# Mutating a nanobody against a molybdopterin synthase subunit

The target, a bacterial molybdopterin synthase sulfur carrier subunit: MEVKVLYFAKIREELGKNSETIRFTGKTTEDLRVLLKNKYPNLAPIIEISRIAVNGEYYEGPLREGDTVAIIPPVSGG

The starting nanobody: QVQLVESGGGLVQAGGSLRLSCAASGFTVSDFSMGWYRQAPGKEREFVAAISGNRGRTYYADSVKGRFTISRDNAKNTVYLQMNSLKPEDTAVYYCAVTVLRRGRPTGDILYWGQGTQVTVSS

Modelled complex:
């Protein structure tokens, strides 16, 4: 399936991009997290502890074709 | 890069109306939950209204229900807040925000803030 991934805070800064279209064979938000950790090994620790939002809502579970998925790392103030 | 630019604030008499605009760049407003927050002098920022991403559901603070309407124009990538029947207690700096919902309700988790626009309601 294909999803649009949005990057925020430290992840966005380190990658130098706001978004990326990802095609992958997984089905869930956790499958996408694993793919992203493997794609960006230097960011794997922060991706691991990041929250995931799908179409503007915090969510874990099955994804659908064309979903917009935000990777939200912990705020630096905390 | 993400930018949120508010406009449309100003001075208005009680009972009057204003329409705030939030022009977004660097992302598509319908991909997110978008919200309006306000901060009166000496108070914390408080939630005013939100519109969900893909479904466009709207949410309002009790203090503004029936008076304020949040909407969006996807072609212009802009979110609006129509404020009717304004009261002096609506005086505040109004901020556009990219926000996140939980269980269909706005959280306090803001991904981006706008720089704010002043609304002053005189009696």
């Amino acid at each position: 399936m294909e999803v649009k991934v949005l990057y925020f805070a430290k992840i966005r800064e380190e990658l130098g991009k706001n978004s990326e279209t990802i095609r992958f064979t997984g089905k869930t938000t956790e499958d996408l997290r694993v793919l992203l950790k493997n794609k960006y090994p230097n960011l794997a620790p922060i991706i691991e502890i990041s929250r995931i939002a799908v179409n503007g809502e915090y969510y874990e579970g099955p994804l659908r074709e064309g979903d917009t998925v935000a990777i939200i790392p912990p705020v630096s103030g905390g | 890069q993400v930018q949120l630019v508010e406009s449309g604030g100003g001075l208005v008499q009680a009972g009057g109306s204003l329409r705030l605009s939030c022009a977004a760049s660097g992302f598509t407003v319908s991909d997110f939950s978008m919200g309006w927050y306000r901060q009166a002098p000496g108070k914390e920022r408080e939630f005013v209204a939100a519109i969900s991403g893909n479904r466009g559901r709207t949410y309002y603070a009790d203090s503004v229900k029936g008076r304020f309407t949040i909407s969006r124009d996807n072609a212009k990538n802009t979110v609006y807040l129509q404020m009717n029947s304004l009261k002096p207690e609506d005086t505040a700096v109004y901020y556009c925000a990219v926000t996140v919902l939980r269980r269909g309700r706005p959280t306090g988790d803001i991904l981006y803030w706008g720089q704010g626009t002043q609304v002053t309601v005189s009696s």

The site spans target strands carrying K4, L6, R51, A53, T68, A70 and I72, loops carrying F8 and N55 to Y58, and the helical R12. The nanobody approaches with its CDR loops, initially mainly CDR1 and CDR3. Numbering is sequential along each chain, not by an antibody scheme.

All structures and binding changes here are computed predictions, not experimental observations. Each round mutates the incumbent, the best design so far, and is compared with it.

## Round 1: T28I, V100T, R102Y

What happens with T28I in CDR1 and V100T and R102Y in CDR3? The combination is predicted to be harmful. Originally, T28 grazes the target's K4, V100 rests against its E57 and Y58, and R102 sits near its similarly charged R51. Tyrosine removes that charge, while threonine makes position 100 more polar. The variant cannot be placed reliably, so its contacts offer no explanation.

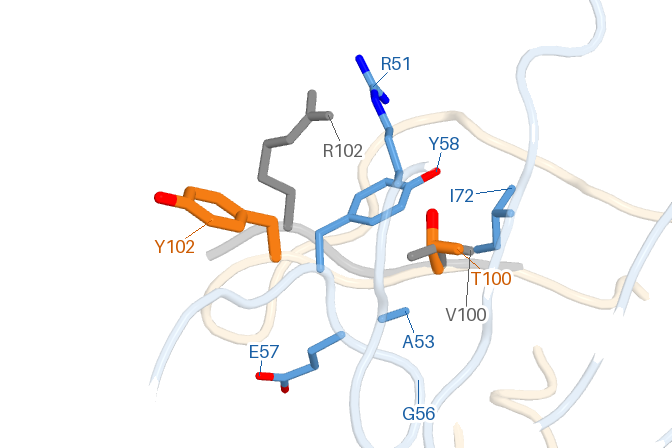
V100T and R102Y near target R51, E57 and Y58, with old side chains gray, new ones orange and target residues blue. Only one of the repeated predictions is pictured each time, with dashes for its possible hydrogen bonds; the discussion ignores those that don't recur across predictions.

## Round 2: V100L, R102A

How do V100L and R102A fare in CDR3? The modelled interface deteriorates, and the starting design stays. Leucine lengthens the side chain beside the target's Y58, and alanine removes the positive charge near its R51. With no dependable bound structure, neither can be singled out.

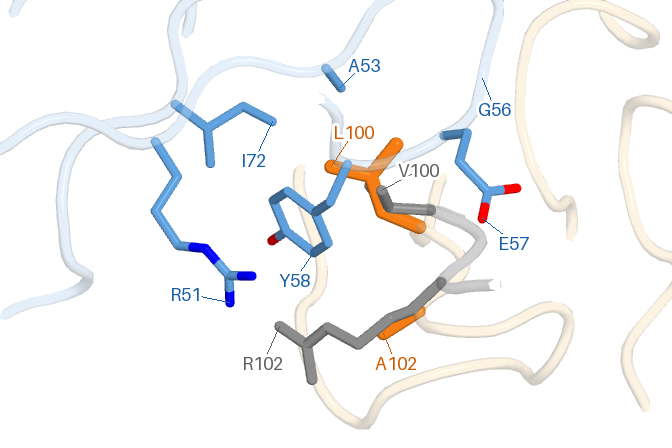
V100L and R102A beside target R51, A53, Y58 and I72.

## Round 3: N54T, V100W, D109Y

What follows from N54T in CDR2 with V100W and D109Y in CDR3? These mutations are predicted to be harmful. N54 only brushes the target's N55, but D109 hydrogen-bonds to its Y58, which V100 also touches. Two large rings may crowd that tyrosine, though the variant's placement is too uncertain to tell.

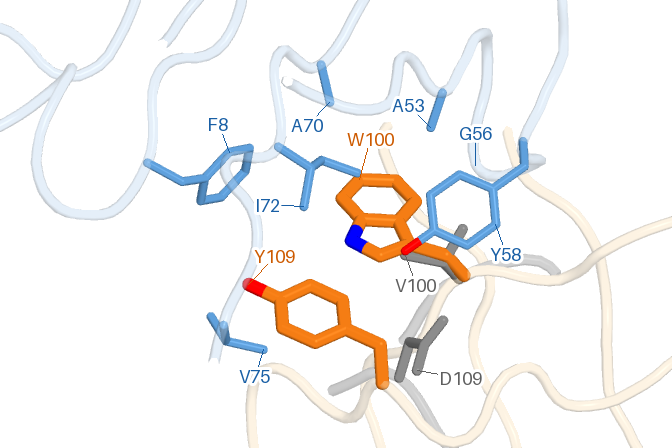
V100W and D109Y with target F8, A53, Y58 and I72.

## Round 4: F32Y, R102E

What do F32Y in CDR1 and R102E in CDR3 bring? The modelled interface improves, and this variant becomes the incumbent. Y32 covers the target's L6 and F8 as phenylalanine did. E102 replaces a like-charge pairing with a salt bridge to the target's R51 and also leans on its Y58. Elsewhere, the backbone of binder G26 gains a hydrogen bond to target N18, while binder D31 loses one to target T68. The charge reversal is the likeliest cause, although it is not tested alone.

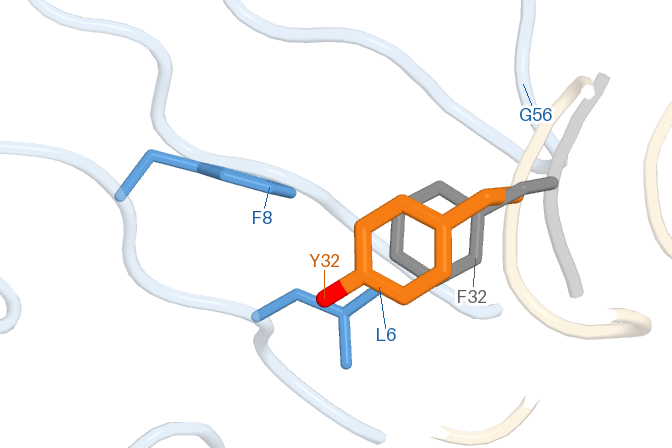
F32Y beside target L6, F8 and G56.

## Round 5: R55S, E102R

What is the effect of R55S in CDR2 and E102R in CDR3? The pair is predicted to be harmful. Position 55 makes no lasting contact as either residue, whereas R102 trades the salt bridge for renewed proximity to the target's positive R51. Binder N54 also slips off target N55. This supports the inference that position 102 benefits from a negative charge.

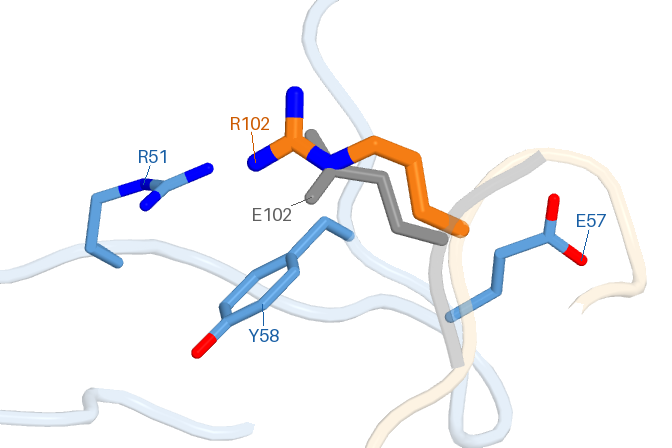
E102R near target R51, E57 and Y58.

## Round 6: Y32Q, G53L, G104P

How does the design respond to Y32Q, G53L and G104P, one in each CDR? The modelled interface deteriorates sharply, and no trustworthy complex emerges. Glutamine is a polar substitute for the ring on the target's L6 and F8. Leucine adds bulk where G53 skims its N55, and proline restricts a backbone that hydrogen-bonds to its E57. Any of these could contribute.

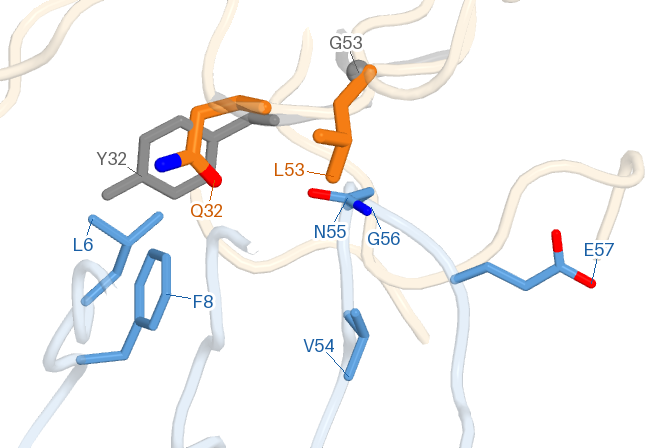
Y32Q and G53L near target L6, F8 and N55, with the variant laid onto the earlier design's pose.

## Round 7: L101D, T107G

Where do L101D and T107G in CDR3 lead? They are predicted to be very harmful, leaving the binding geometry unresolved. In the incumbent, L101 pairs backbone to backbone with the target's G56 and Y58 and lies against its E57. Aspartate could repel that glutamate, while glycine removes the T107 side chain that touches target Y58.

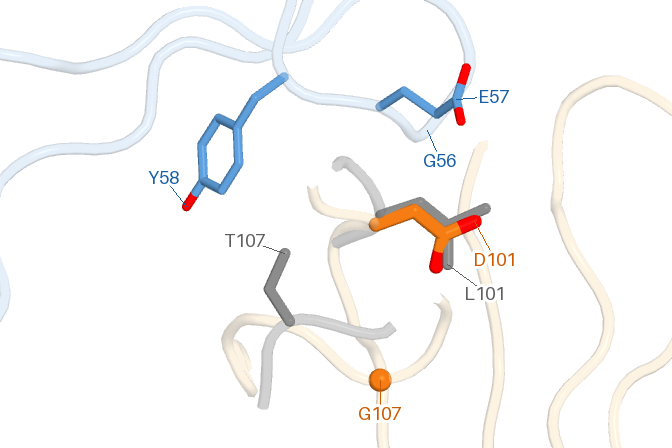
L101D and T107G beside target G56, E57 and Y58.

## Round 8: N54Y, Y112E

What comes of N54Y in CDR2 and Y112E in CDR3? Together they are predicted to be harmless but bring no clear gain, so the incumbent stays. Y54 touches the target's N55 more lightly than asparagine did. E112 keeps contact with target F8 and turns a hydrogen bond to target R12 into a salt bridge. At target N18, a contact from binder V2 replaces the G26 hydrogen bond. Gains and losses may cancel.

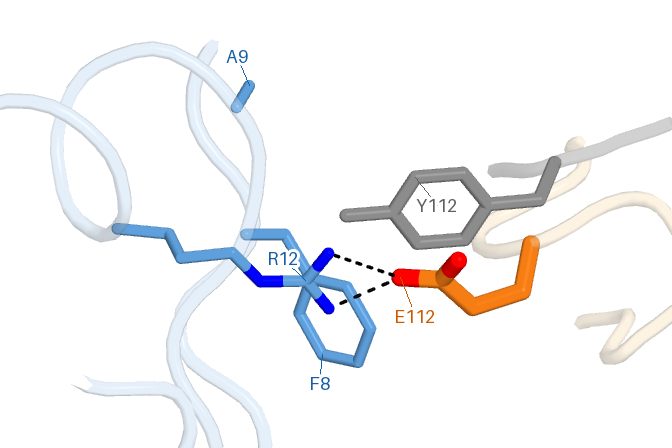
Y112E with target F8, A9 and R12.

## Round 9: D31H, L111F, Y112S

How do D31H in CDR1 and L111F and Y112S in CDR3 turn out? The modelled interface deteriorates badly, with no reliable docking. The incumbent's D31 forms a salt bridge with the target's K4, and histidine lacks the necessary negative charge. Phenylalanine enlarges the side chain against target F8 and I72, while serine removes the ring that reaches F8 and R12. Their shares of the loss cannot be separated.

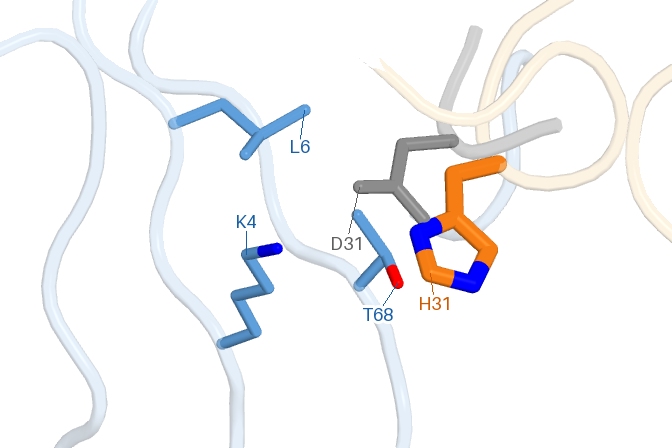
D31H near target K4, L6 and T68.

## Round 10: Y32F, E102Y

What about Y32F in CDR1 with E102Y in CDR3? The prediction is that they are harmful. F32 keeps the target's L6 and F8 and adds its A70. Y102 still meets target Y58 but cannot form the salt bridge with R51, and binder G26 loses its bond to target N18. Since position 32 retains its contacts, the missing charge is the more plausible cause.

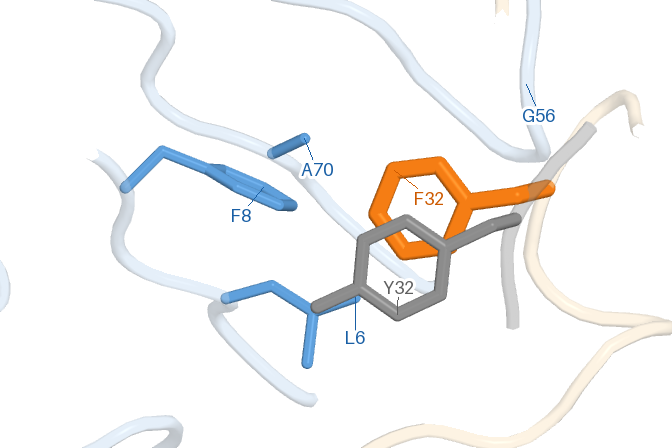
Y32F with target L6, F8 and A70.

## Round 11: E102L, L111E

What results from E102L and L111E in CDR3? The modelled interface deteriorates greatly, and the variant's position is uncertain. Leucine cannot pair with the target's R51, and glutamate puts a charge where L111 met its nonpolar F8 and I72. Both substitutions appear mismatched to their surroundings.

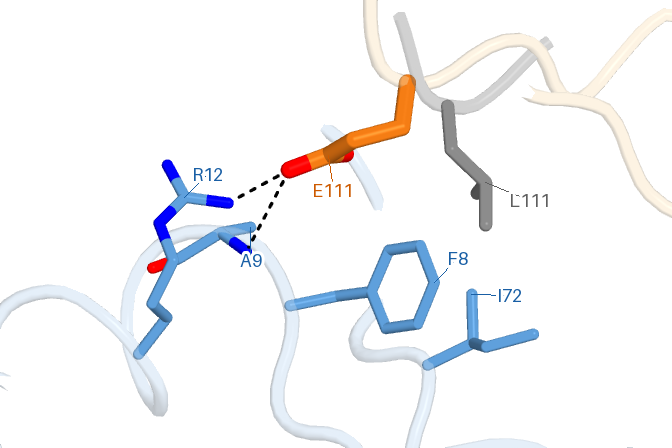
L111E beside target F8, R12 and I72.

## Round 12: S33G, L111G

How do S33G in CDR1 and L111G in CDR3 compare with the incumbent? They are predicted to be harmful. G33 loses the serine's hydrogen bond to the backbone of target G56, and G111 leaves target F8 and I72. Binder Y32 and I110 gain contacts with target A70 and F8, respectively, but hydrogen bonds from binder G26, G104 and D109 disappear. Removing these side chains seems to loosen the wider interface.

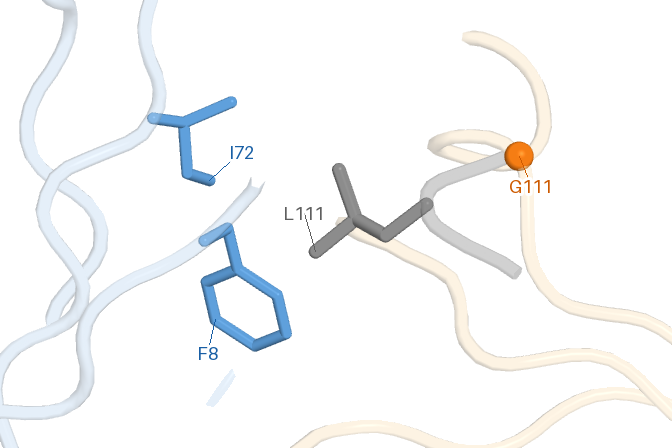
L111G near target F8 and I72.

## Round 13: S33T, D109L, Y112G

What changes with S33T in CDR1 and D109L and Y112G in CDR3? The modelled interface deteriorates. T33 preserves the hydrogen bond to target G56 and fits against it. L109 touches target Y58 but cannot hydrogen-bond to it, and G112 abandons target F8 and R12. Binder G26, D31 and N54 also lose contacts. The CDR3 mutations look more responsible than the conservative S33T.

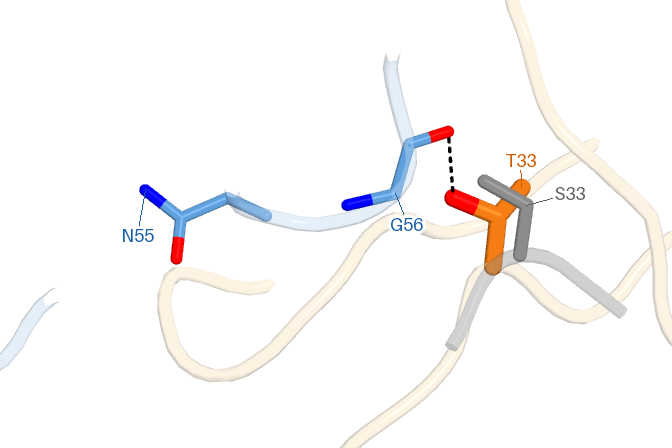
S33T beside target N55 and G56.

## Round 14: V100T, L101I, Y112Q

How do V100T, L101I and Y112Q in CDR3 fare? The set is predicted to be severely harmful and yields no credible complex. Threonine adds polarity beside the target's Y58, isoleucine branches close to the backbone that pairs with its G56 and Y58, and glutamine replaces the ring against its F8. Which matters most remains open.

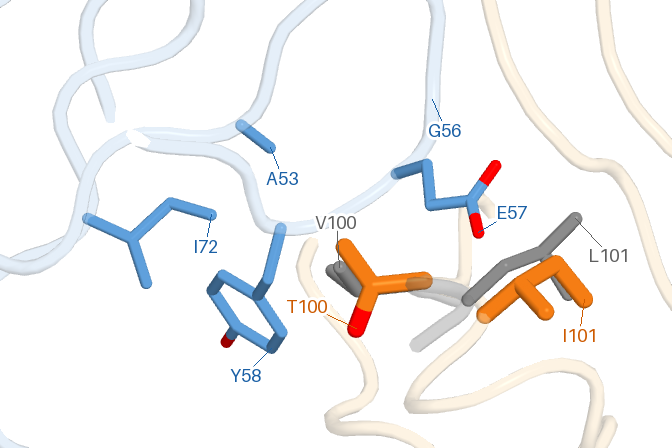
V100T and L101I with target A53, G56, E57 and Y58.

## Round 15: V100H, R103H

What do V100H and R103H do in CDR3? The modelled interface deteriorates steeply. R103's starting contact with the target's E57 is through its backbone, which histidine could retain, though it largely gives up the positive charge. At position 100, a polar ring replaces the valine beside target Y58. Without a well-defined complex, the cause is unclear.

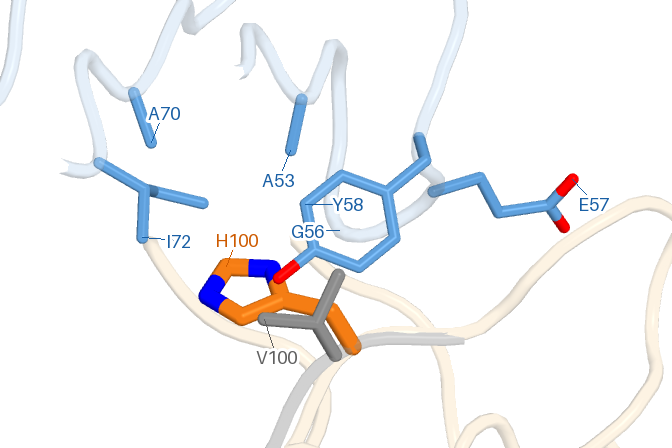
V100H near target A53, Y58 and I72.

## Round 16: Y32L, V100L, L111F

What happens with Y32L in CDR1 and V100L and L111F in CDR3? The trio is predicted to be helpful and becomes the incumbent. L32 keeps the target's L6 and F8, and F111 keeps its F8 and I72. L100 leaves target E57, retains Y58 and reaches A53, G56 and I72, suggesting a fuller hydrophobic fit.

Binder G53 gains a backbone hydrogen bond with target N55, S52 meets target E57, and D31 shifts from target T68 to L6. Contacts from binder G26 and N54 are lost. V100L and L111F both appeared in earlier losing combinations, so their value may depend on the accompanying mutations.

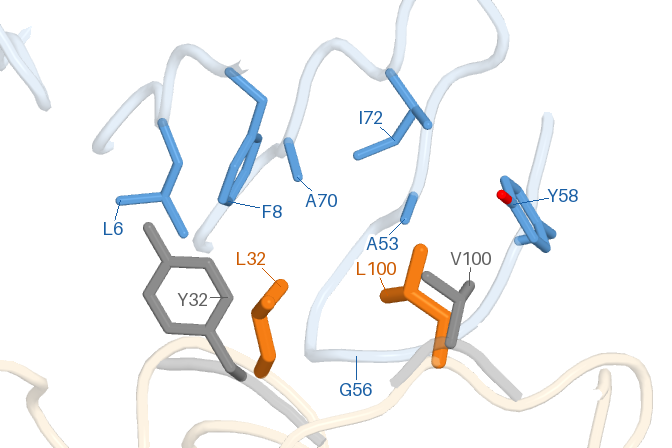
V100L and Y32L among target L6, F8, A53, Y58 and I72.

## Round 17: G53N, T99I

How do G53N in CDR2 and T99I in CDR3 affect the design? They are predicted to be highly harmful, and no convincing arrangement is found. G53 bonds backbone to backbone with the target's N55, and T99 just reaches its G56. Larger side chains may obstruct this close approach, consistent with the loss in the round containing G53L.

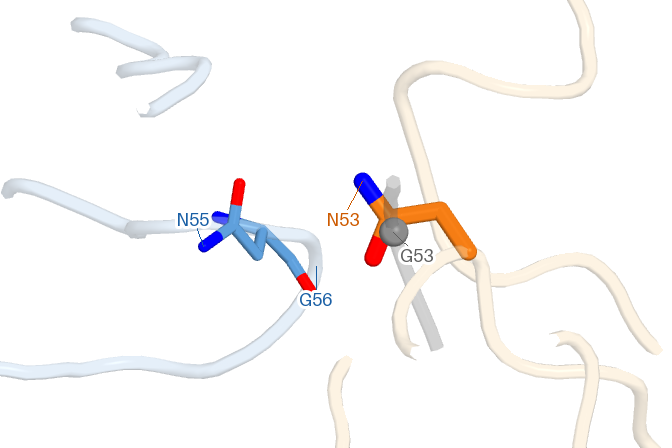
G53N beside target N55 and G56.

## Round 18: S52T, G108A

What follows from S52T in CDR2 and G108A in CDR3? The modelled interface improves, and both are carried forward. T52 touches the target's E57 as serine did, while position 108 still has no stable contact. Binder D31 regains target T68, but L32 leaves target F8, and Y59 and L101 lose packing against target E57. These contacts do not explain the gain, though the added methyl groups might steady the loops.

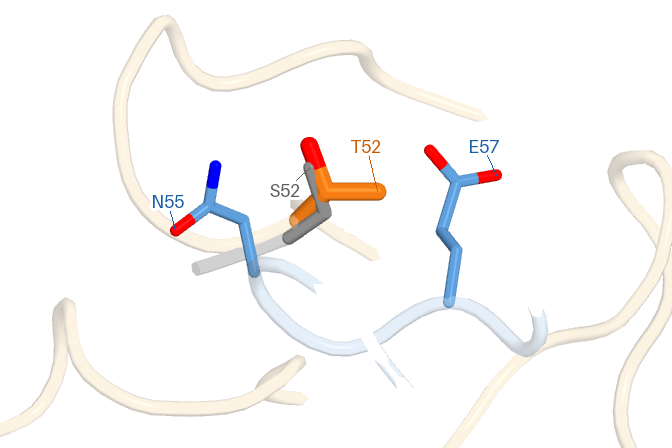
S52T near target N55 and E57.

## What this target wants from a binder

The best design overall comes from round 18: QVQLVESGGGLVQAGGSLRLSCAASGFTVSDLSMGWYRQAPGKEREFVAAITGNRGRTYYADSVKGRFTISRDNAKNTVYLQMNSLKPEDTAVYYCAVTLLERGRPTADIFYWGQGTQVTVSS

It carries F32L, S52T, V100L, R102E, G108A and L111F. Its interface is modelled with confidence and is predicted to be far better than the starting one.

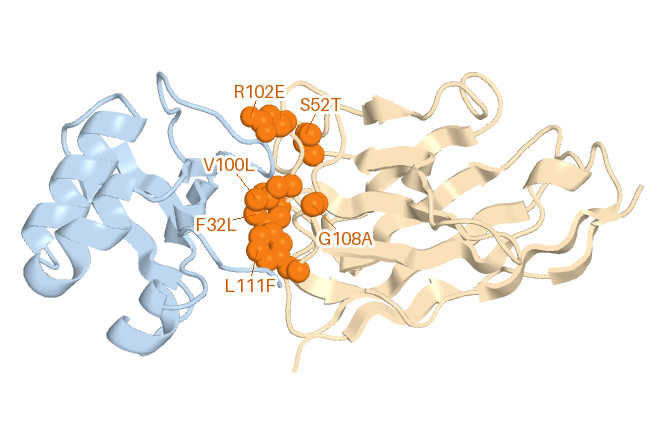
The final complex, with the target pale blue, the binder pale orange and side chains that differ from the start as orange spheres.

The predictions favor acidic residues at binder positions 102 and 31, facing the target's R51 and K4, with the stronger evidence at 102. Between them, they favor hydrophobic side chains: L32 on target L6, L100 against target A53, Y58 and I72, and F111 on target F8 and I72.

The target's N55 to Y58 stretch supplies hydrogen bonds. These are met by the binder's G53 and L101 backbones, a small hydroxyl side chain at 33, Y59 beside target E57, and D109 beside target Y58.

The predictions disfavor losing the acid at 102, enlarging G53, putting aspartate at 101, polar or very bulky residues at 100, and charge or glycine at 111. Because every mutation was tested alongside others, these preferences remain inferences from combinations.